The target was a phage tail assembly chaperone from Emergencia timonensis, or possibly one domain of it. The site was a mostly helical surface with aromatic and aliphatic side chains, flanked by a strand and an acidic loop. All effects on binding, like the structures themselves, were computed rather than measured.

Target sequence: MDDKKKTDLTGLNTSAYEPEAQKKDAEYDLLTALLETAEFKNSEDAITEIDIKRNGRYMFTLHLHPISDADTRRIRKKATTYMPNPNNRKLPPVEKEFNSAKFNSLLIYTASTDEDRKKVWGNRQLMDKLDVTEPWETVDHLLLFGEKMDICDRIMESSGMGEDEESASPEEYVKN

Starting sequence of the 64-residue helical minibinder: MEKLKKLFEEVESGKAEFGDALFQFQRAFYKLSKKGEMPLTVEEFENLSDKEQFEAFRKFLEEQ

A model of the two together, with the target as the first chain:
Amino acid sequence: MDDKKKTDLTGLNTSAYEPEAQKKDAEYDLLTALLETAEFKNSEDAITEIDIKRNGRYMFTLHLHPISDADTRRIRKKATTYMPNPNNRKLPPVEKEFNSAKFNSLLIYTASTDEDRKKVWGNRQLMDKLDVTEPWETVDHLLLFGEKMDICDRIMESSGMGEDEESASPEEYVKN
Amino acid sequence: MEKLKKLFEEVESGKAEFGDALFQFQRAFYKLSKKGEMPLTVEEFENLSDKEQFEAFRKFLEEQ
Repeated sequence: MDDKKKTDLTGLNTSAYEPEAQKKDAEYDLLTALLETAEFKNSEDAITEIDIKRNGRYMFTLHLHPISDADTRRIRKKATTYMPNPNNRKLPPVEKEFNSAKFNSLLIYTASTDEDRKKVWGNRQLMDKLDVTEPWETVDHLLLFGEKMDICDRIMESSGMGEDEESASPEEYVKN
Repeated sequence: MEKLKKLFEEVESGKAEFGDALFQFQRAFYKLSKKGEMPLTVEEFENLSDKEQFEAFRKFLEEQ
């Protein structure tokens, strides 16, 4: 549904000797920009593609979209074991143990498109052969450690959560 | 490196969570390892537990 039409705002004076139509100009429309911004995460322009290769041979391609802060918090909670607060059991539980391998696998799974989650991570024939019950468990069977780290880094960068949220840090320039 | 050293201090003081810091350290390790700047190979680092990875990276940072 298109809830805003620029033609409704073109004004009354579109005479027959035809002044330039205002809508042909690249005129800014805040509502349209806000809607595009809200949907960017799911747009094709936000997708990161990563080819997985073995000994130079192409195997498959991953398609990864940006994630939200809420996604990150949910994943961290799933990868963390908690215990009752030893100082006061009425206070929130405290962290007992964090599982980084699970966190990283869930991050990659969550950032994967629905198609990749079905065809790659949740491939039924593959999961049966690997004897895994959850699709995110497939990640460690298919990816090398370095690949996991690189993919996680690229997900964070595309999500605006990278180390240099600004273009570059002064320390990075000095180091290079 | 300065951001990472500060993150270490924040974890030790309780201002930052271990899991958040470890995620950053794992990414940093991989980037530095590609440049040949880490004393451990990727395979050696991968075989460490989460706590051991944290400690190995802490030791590396102290030597910088």

Every change was made to the binder and compared with the running best, initially the starting design. Residues numbered above 64 belong to the target.

The first step was Phe23→Met in helix 2, where the ring lay against the target's Phe103, Asn104, Leu107, Cys152 and Met156. Predicted affinity fell, and the variant could not be placed reliably. A flexible methionine probably covered this largely nonpolar patch less well than a flat ring.

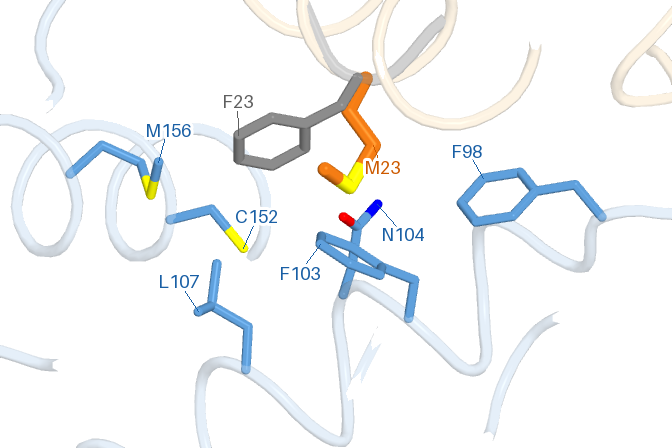
Phe23→Met, overlaid on the earlier pose near target Phe103, Leu107 and Met156, with the old side chain gray, the new one orange and target residues blue. These views use one predicted model apiece and draw its polar contacts as dashes; a bond that most other predictions lack is treated as absent in the text.

Phe23→Tyr added a hydroxyl to the same ring. This change was predicted to weaken binding and left the pose uncertain. Burying a hydroxyl without a hydrogen-bond partner is costly, which may have been the difficulty here.

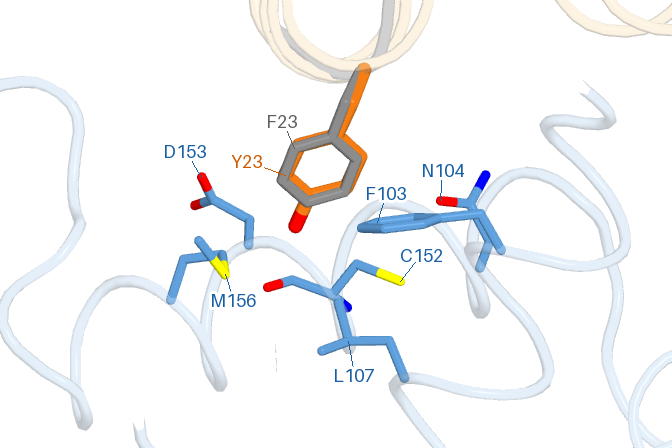
Phe23→Tyr, overlaid on the earlier pose near target Asn104, Leu107 and Cys152.

Val42→Ile + Glu46→Asp altered helix 3 residues that both rested on the target's Phe145. The pair was expected to reduce affinity, and no dependable binding mode emerged. Either the bulkier isoleucine or the shorter acid could have disturbed packing around that ring.

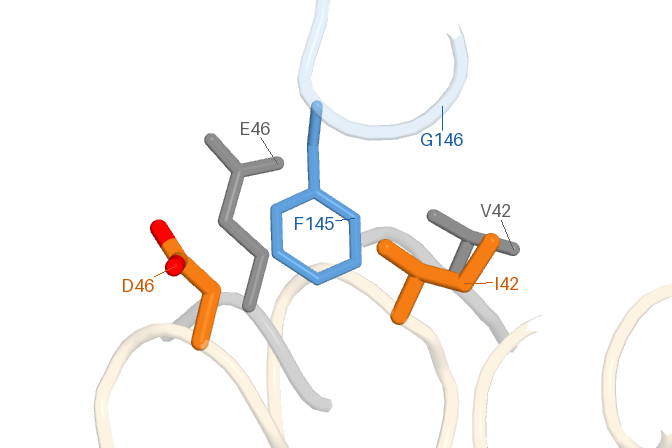
Val42→Ile + Glu46→Asp beside target Phe145 and Gly146.

Glu2→Asp + Val42→Phe combined a helix 1 position that had no stable contact with the valine touching target Phe145. The variant was inferior by the score, with its placement unresolved. Crowding at position 42 would fit this step and the previous one, although neither isolated it.

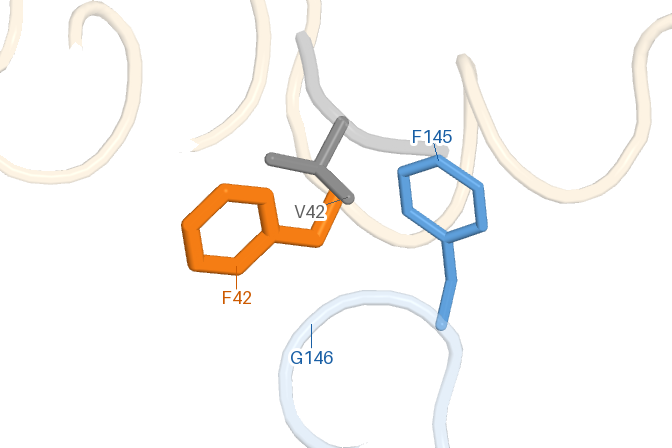
Val42→Phe beside target Phe145 and Gly146.

Tyr30→Phe removed the hydroxyl from a helix 2 ring lying on the target's Gly146, Met149 and Asp150. Predicted affinity was essentially unchanged, and the starting design stayed in place. Phenylalanine touched the same residues, suggesting that the hydroxyl contributed little, while binder Glu17 came to rest against target Arg76.

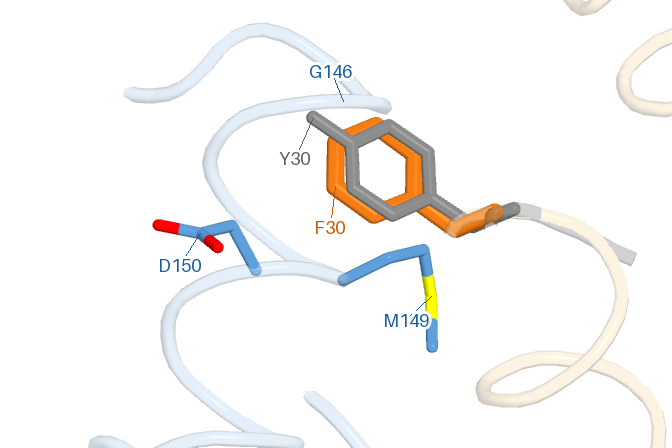
Tyr30→Phe with target Gly146, Met149 and Asp150.

Leu22→Met replaced the helix 2 leucine that sat against Phe98 on the target's strand. Predicted affinity was lower, and the model gave no trustworthy pose. The branched, less mobile leucine may have fitted the ring more closely.

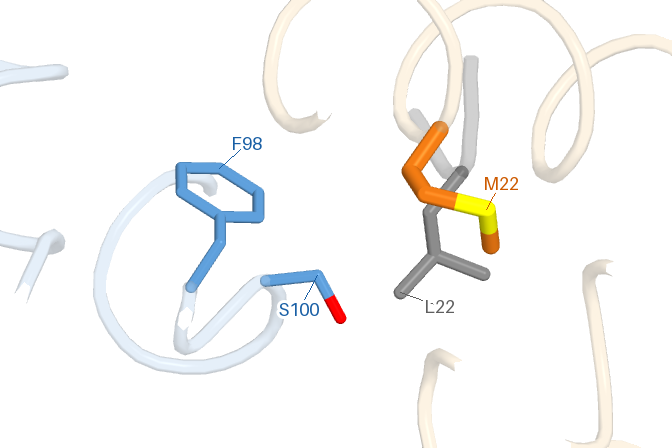
Leu22→Met near target Phe98 and Ser100.

Glu46→Lys + Asp50→Glu reversed a charge beside target Phe145 and lengthened a helix 4 aspartate that hydrogen-bonded to the side chain and backbone of target Ser100. Together they were predicted to weaken binding, leaving no clear complex. The longer acid may have overshot Ser100, but the lysine could equally have been responsible.

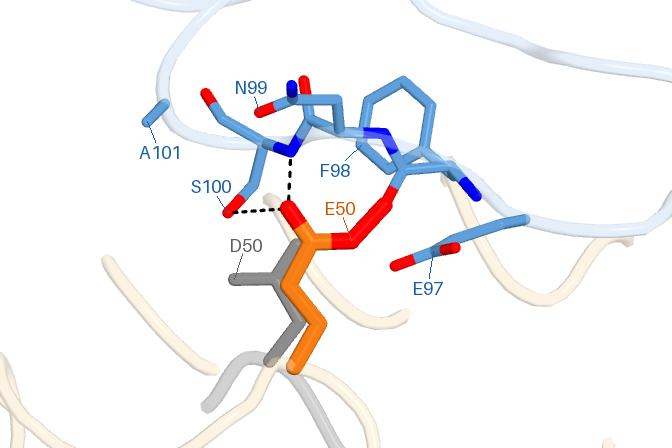
Asp50→Glu near target Phe98, Asn99 and Ser100.

Arg27→Lys exchanged a helix 2 arginine that lay on the target's Asp153 and Met156 and formed a salt bridge with the former. Predicted affinity fell, and the binder's position became doubtful. Positive charge alone therefore seemed insufficient, and side-chain shape may have mattered more.

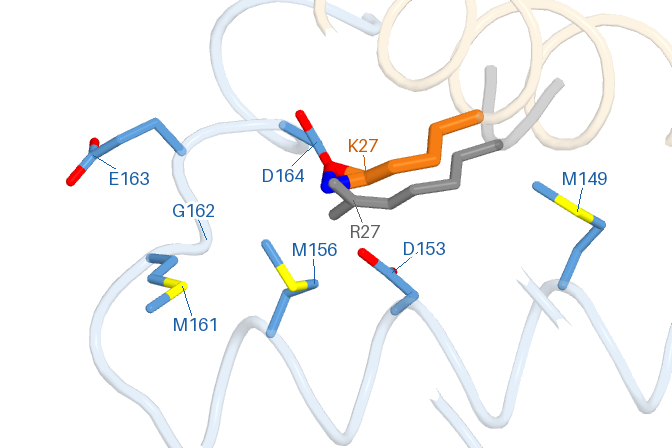
Arg27→Lys near target Asp153, Met156 and Glu163.

Asp50→Asn neutralized the partner of target Ser100 while preserving its size. The change was expected to reduce affinity and yielded no reliable pose. A carboxylate generally accepts hydrogen bonds from hydroxyl and backbone NH groups more strongly than an amide does. With the earlier glutamate variant, this suggested a need for both the charge and the short reach of aspartate.

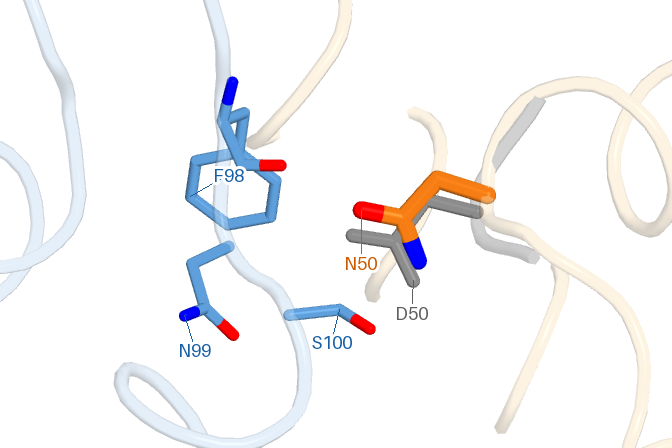
Asp50→Asn, overlaid on the earlier pose near target Asn99 and Ser100.

Leu4→Tyr changed a helix 1 residue that had no lasting contact with the target. Predicted affinity rose, and the variant became the running best. The tyrosine hydrogen-bonded to Glu163 in the target's acidic loop, a bond that leucine's side chain could not offer and a plausible source of the gain. Binder Phe18 also met target Phe98, and binder Arg27 met target Cys152.

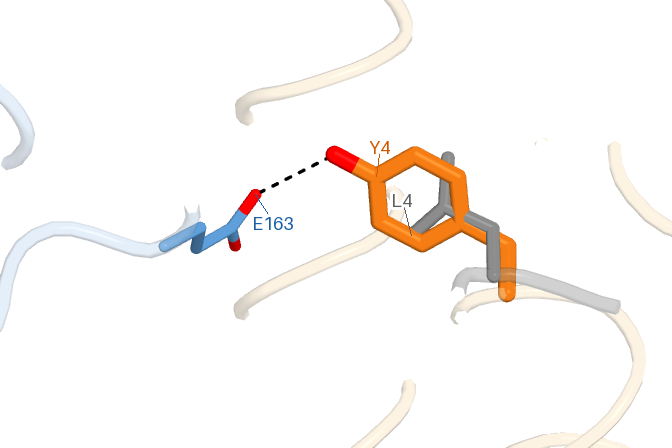
Leu4→Tyr with target Glu163.

Gln24→Arg was made on that background, at a helix 2 position that did not consistently touch the target. It was predicted to strengthen binding and was carried forward. The arginine formed a salt bridge with target Glu163, probably because its length and positive charge suited the acidic loop.

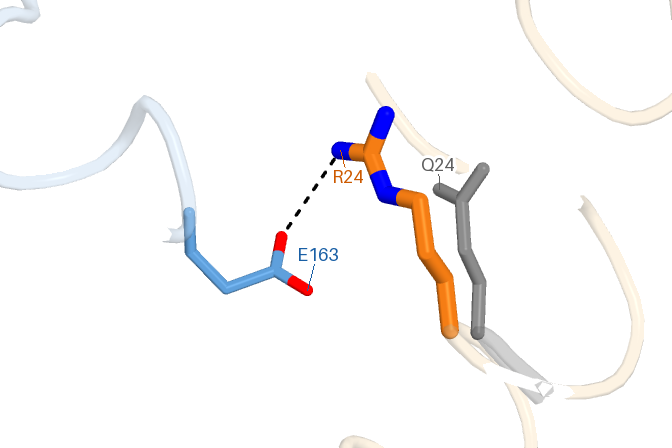
Gln24→Arg with target Glu163.

Gly19→Met added a side chain in helix 2 where glycine only grazed the target's Phe98. Predicted affinity fell sharply, and the binder could not be positioned with confidence. No contacts were available to explain the loss, though a nonpolar group may have been ill suited to the nearby charges of target Arg76 and Glu95.

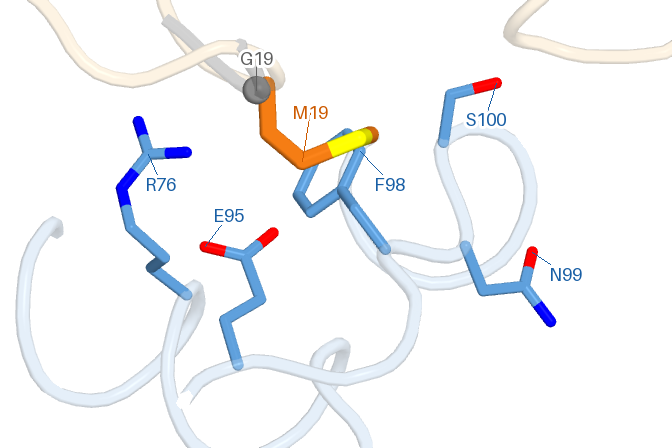
Gly19→Met, overlaid on the earlier pose near target Arg76, Glu95 and Phe98.

Arg27→Ile + Glu46→Ala removed a charge at each position. The arginine by then lay on the target's Cys152 and Asp153, with salt bridges to Asp153 and Glu163, while the glutamate rested on target Phe145. The pair was superior by the score and became the running best. Ile27 lay against Asp153, Ala46 still touched Phe145, and binder Lys31 gained a salt bridge to target Glu157. The arginine's salt bridges appeared dispensable in this setting, and alanine may have suited the aromatic ring better than an acid, but neither change could be credited alone.

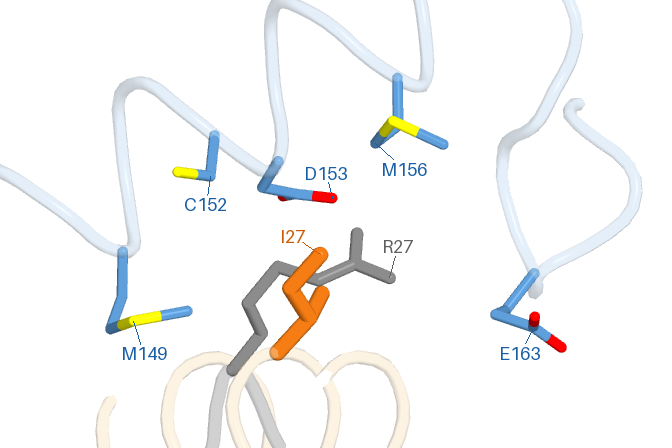
Arg27→Ile near target Cys152, Asp153 and Glu163.

Tyr30→Val shortened a residue that covered the target's Gly146, Met149 and Asp150 and now also hydrogen-bonded to Asp150. The change was expected to enhance affinity and was retained. Valine nestled against Phe145, Gly146 and Met149. Elsewhere, binder Phe23 reached Met149, Arg24 hydrogen-bonded to the backbone of target Met161, and Lys34 formed a salt bridge with Asp150. Since removing only the hydroxyl had been neutral, losing the ring's bulk probably let helix 2 seat more closely.

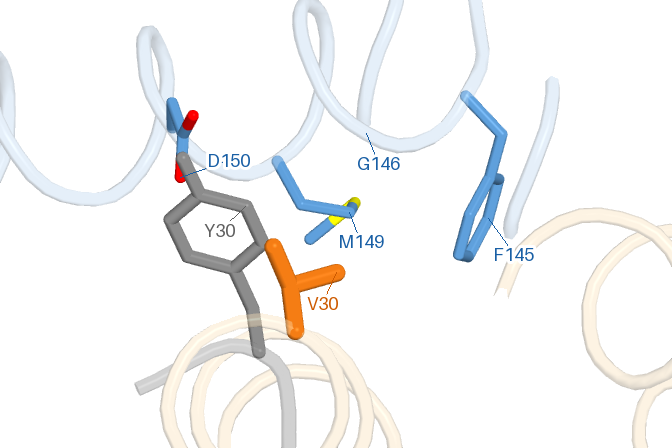
Tyr30→Val with target Phe145, Gly146, Met149 and Asp150.

Gly19→Lys returned to the glycine at the edge of target Phe98. Predicted affinity hardly moved, so glycine was kept. The lysine lay along the target's Arg76 and Phe98 and formed a salt bridge with Glu95, while binder Val42 regained contact with Phe145. There was evidently room for a long side chain in this model, and pairing with Glu95 may have offset a cost that methionine could not.

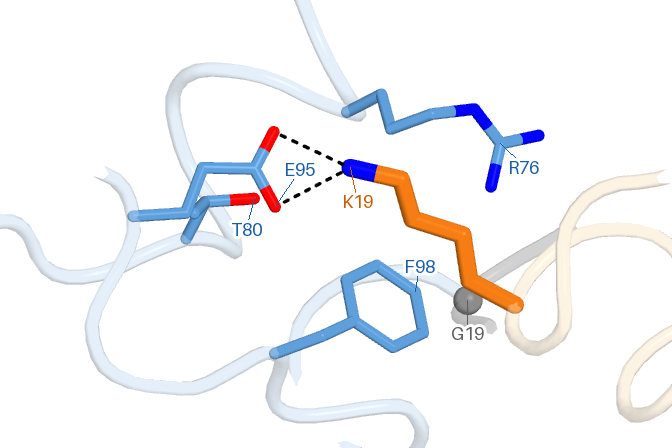
Gly19→Lys with target Arg76, Glu95 and Phe98.

Asp20→Leu replaced a helix 2 acid that formed a salt bridge with the target's Arg76. The variant was about level by the score and was not adopted. Leucine lay against Arg76 and Phe103, and binder Lys3 gained a salt bridge to target Asp164. The new contacts may simply have compensated for the lost ion pair.

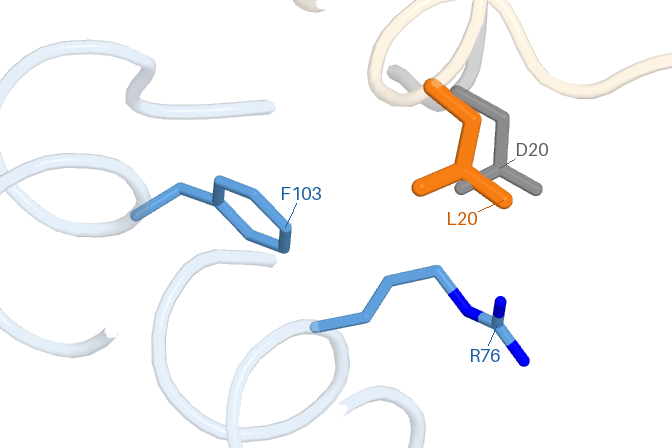
Asp20→Leu with target Arg76 and Phe103.

Ile27→Trp + Val42→Gly enlarged the residue on target Asp153 and removed a side chain that only brushed target Phe145 and Gly146. Predicted affinity was far lower, with no credible pose. Tryptophan may have crowded the target helix, or glycine may have loosened helix 3; the step did not distinguish these.

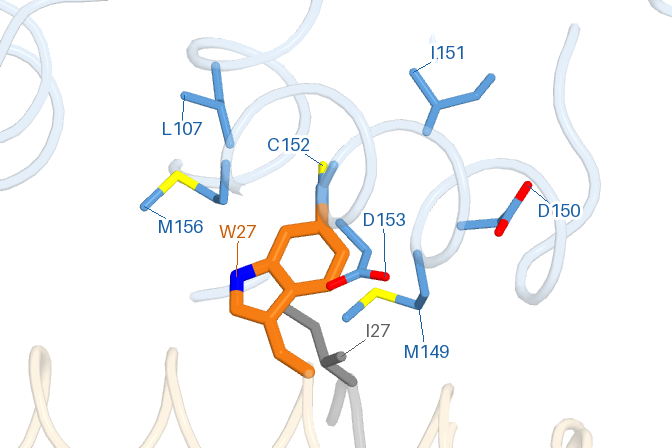
Ile27→Trp near target Met149, Asp153 and Met156.

Glu17→His + Phe23→Trp changed a loop acid lying near the like-charged target Glu95, along with the ring seated among the target's Phe103, Asn104, Leu107, Met149, Cys152 and Met156. The pair was predicted to weaken binding greatly. Histidine lay against target Arg76 and Phe98. Tryptophan kept Phe103, Leu107 and Met156 but lost Asn104, Met149 and Cys152, and binder Arg24 no longer rested on Glu163. A poor fit of the larger ring would agree with the earlier changes at position 23, although the histidine's part was not isolated.

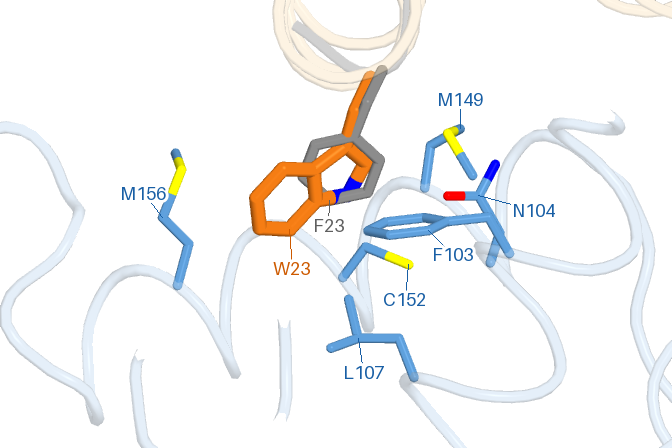
Phe23→Trp with target Phe103, Leu107, Met149 and Met156.

The best design overall carried Leu4→Tyr + Gln24→Arg + Arg27→Ile + Tyr30→Val + Glu46→Ala. Its predicted affinity was much higher than that of the starting design, and its interface was modelled with confidence.

Final sequence: MEKYKKLFEEVESGKAEFGDALFRFQIAFVKLSKKGEMPLTVEEFANLSDKEQFEAFRKFLEEQ

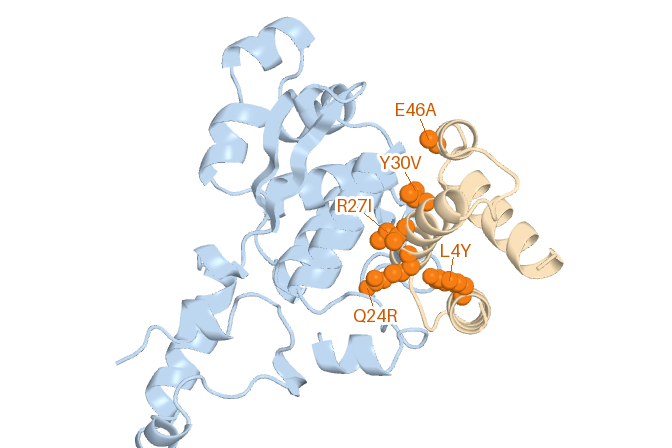
The final complex, with the target pale blue, the binder pale orange and side chains that differ from the start as orange spheres.

The predictions favored a binder built around helix 2, with phenylalanine at position 23 in the target patch formed by Phe103, Leu107, Met149, Cys152 and Met156. They preferred leucine at 22 against target Phe98 and aspartate at 50 against target Ser100. Binder Gln26 also hydrogen-bonded to Ser100 and Asn104, and binder Phe45 lay on Phe145, though neither was varied. Compact nonpolar residues suited the surface from target Phe145 to Asp153: valine at 30, and isoleucine at 27 together with alanine at 46.

Around this core, the models favored hydrogen-bond donors and positive charges facing the target's acids. Arg24 engaged the loop at Met161 and Glu163, while Lys3, Lys31 and Lys34 paired with target Glu163, Asp153 and Asp150, respectively. Tyrosine was preferred at 4, although its hydrogen bond did not persist in the final model. Position 20 accepted aspartate or leucine, and position 19 glycine or lysine.

The predictions argued against methionine at 19 or 22, lysine at 27, and the replacements tried for Phe23 and Asp50, even conservative ones. Tryptophan at 27 and larger residues or glycine at 42 were also disfavored, but only on the evidence of paired changes.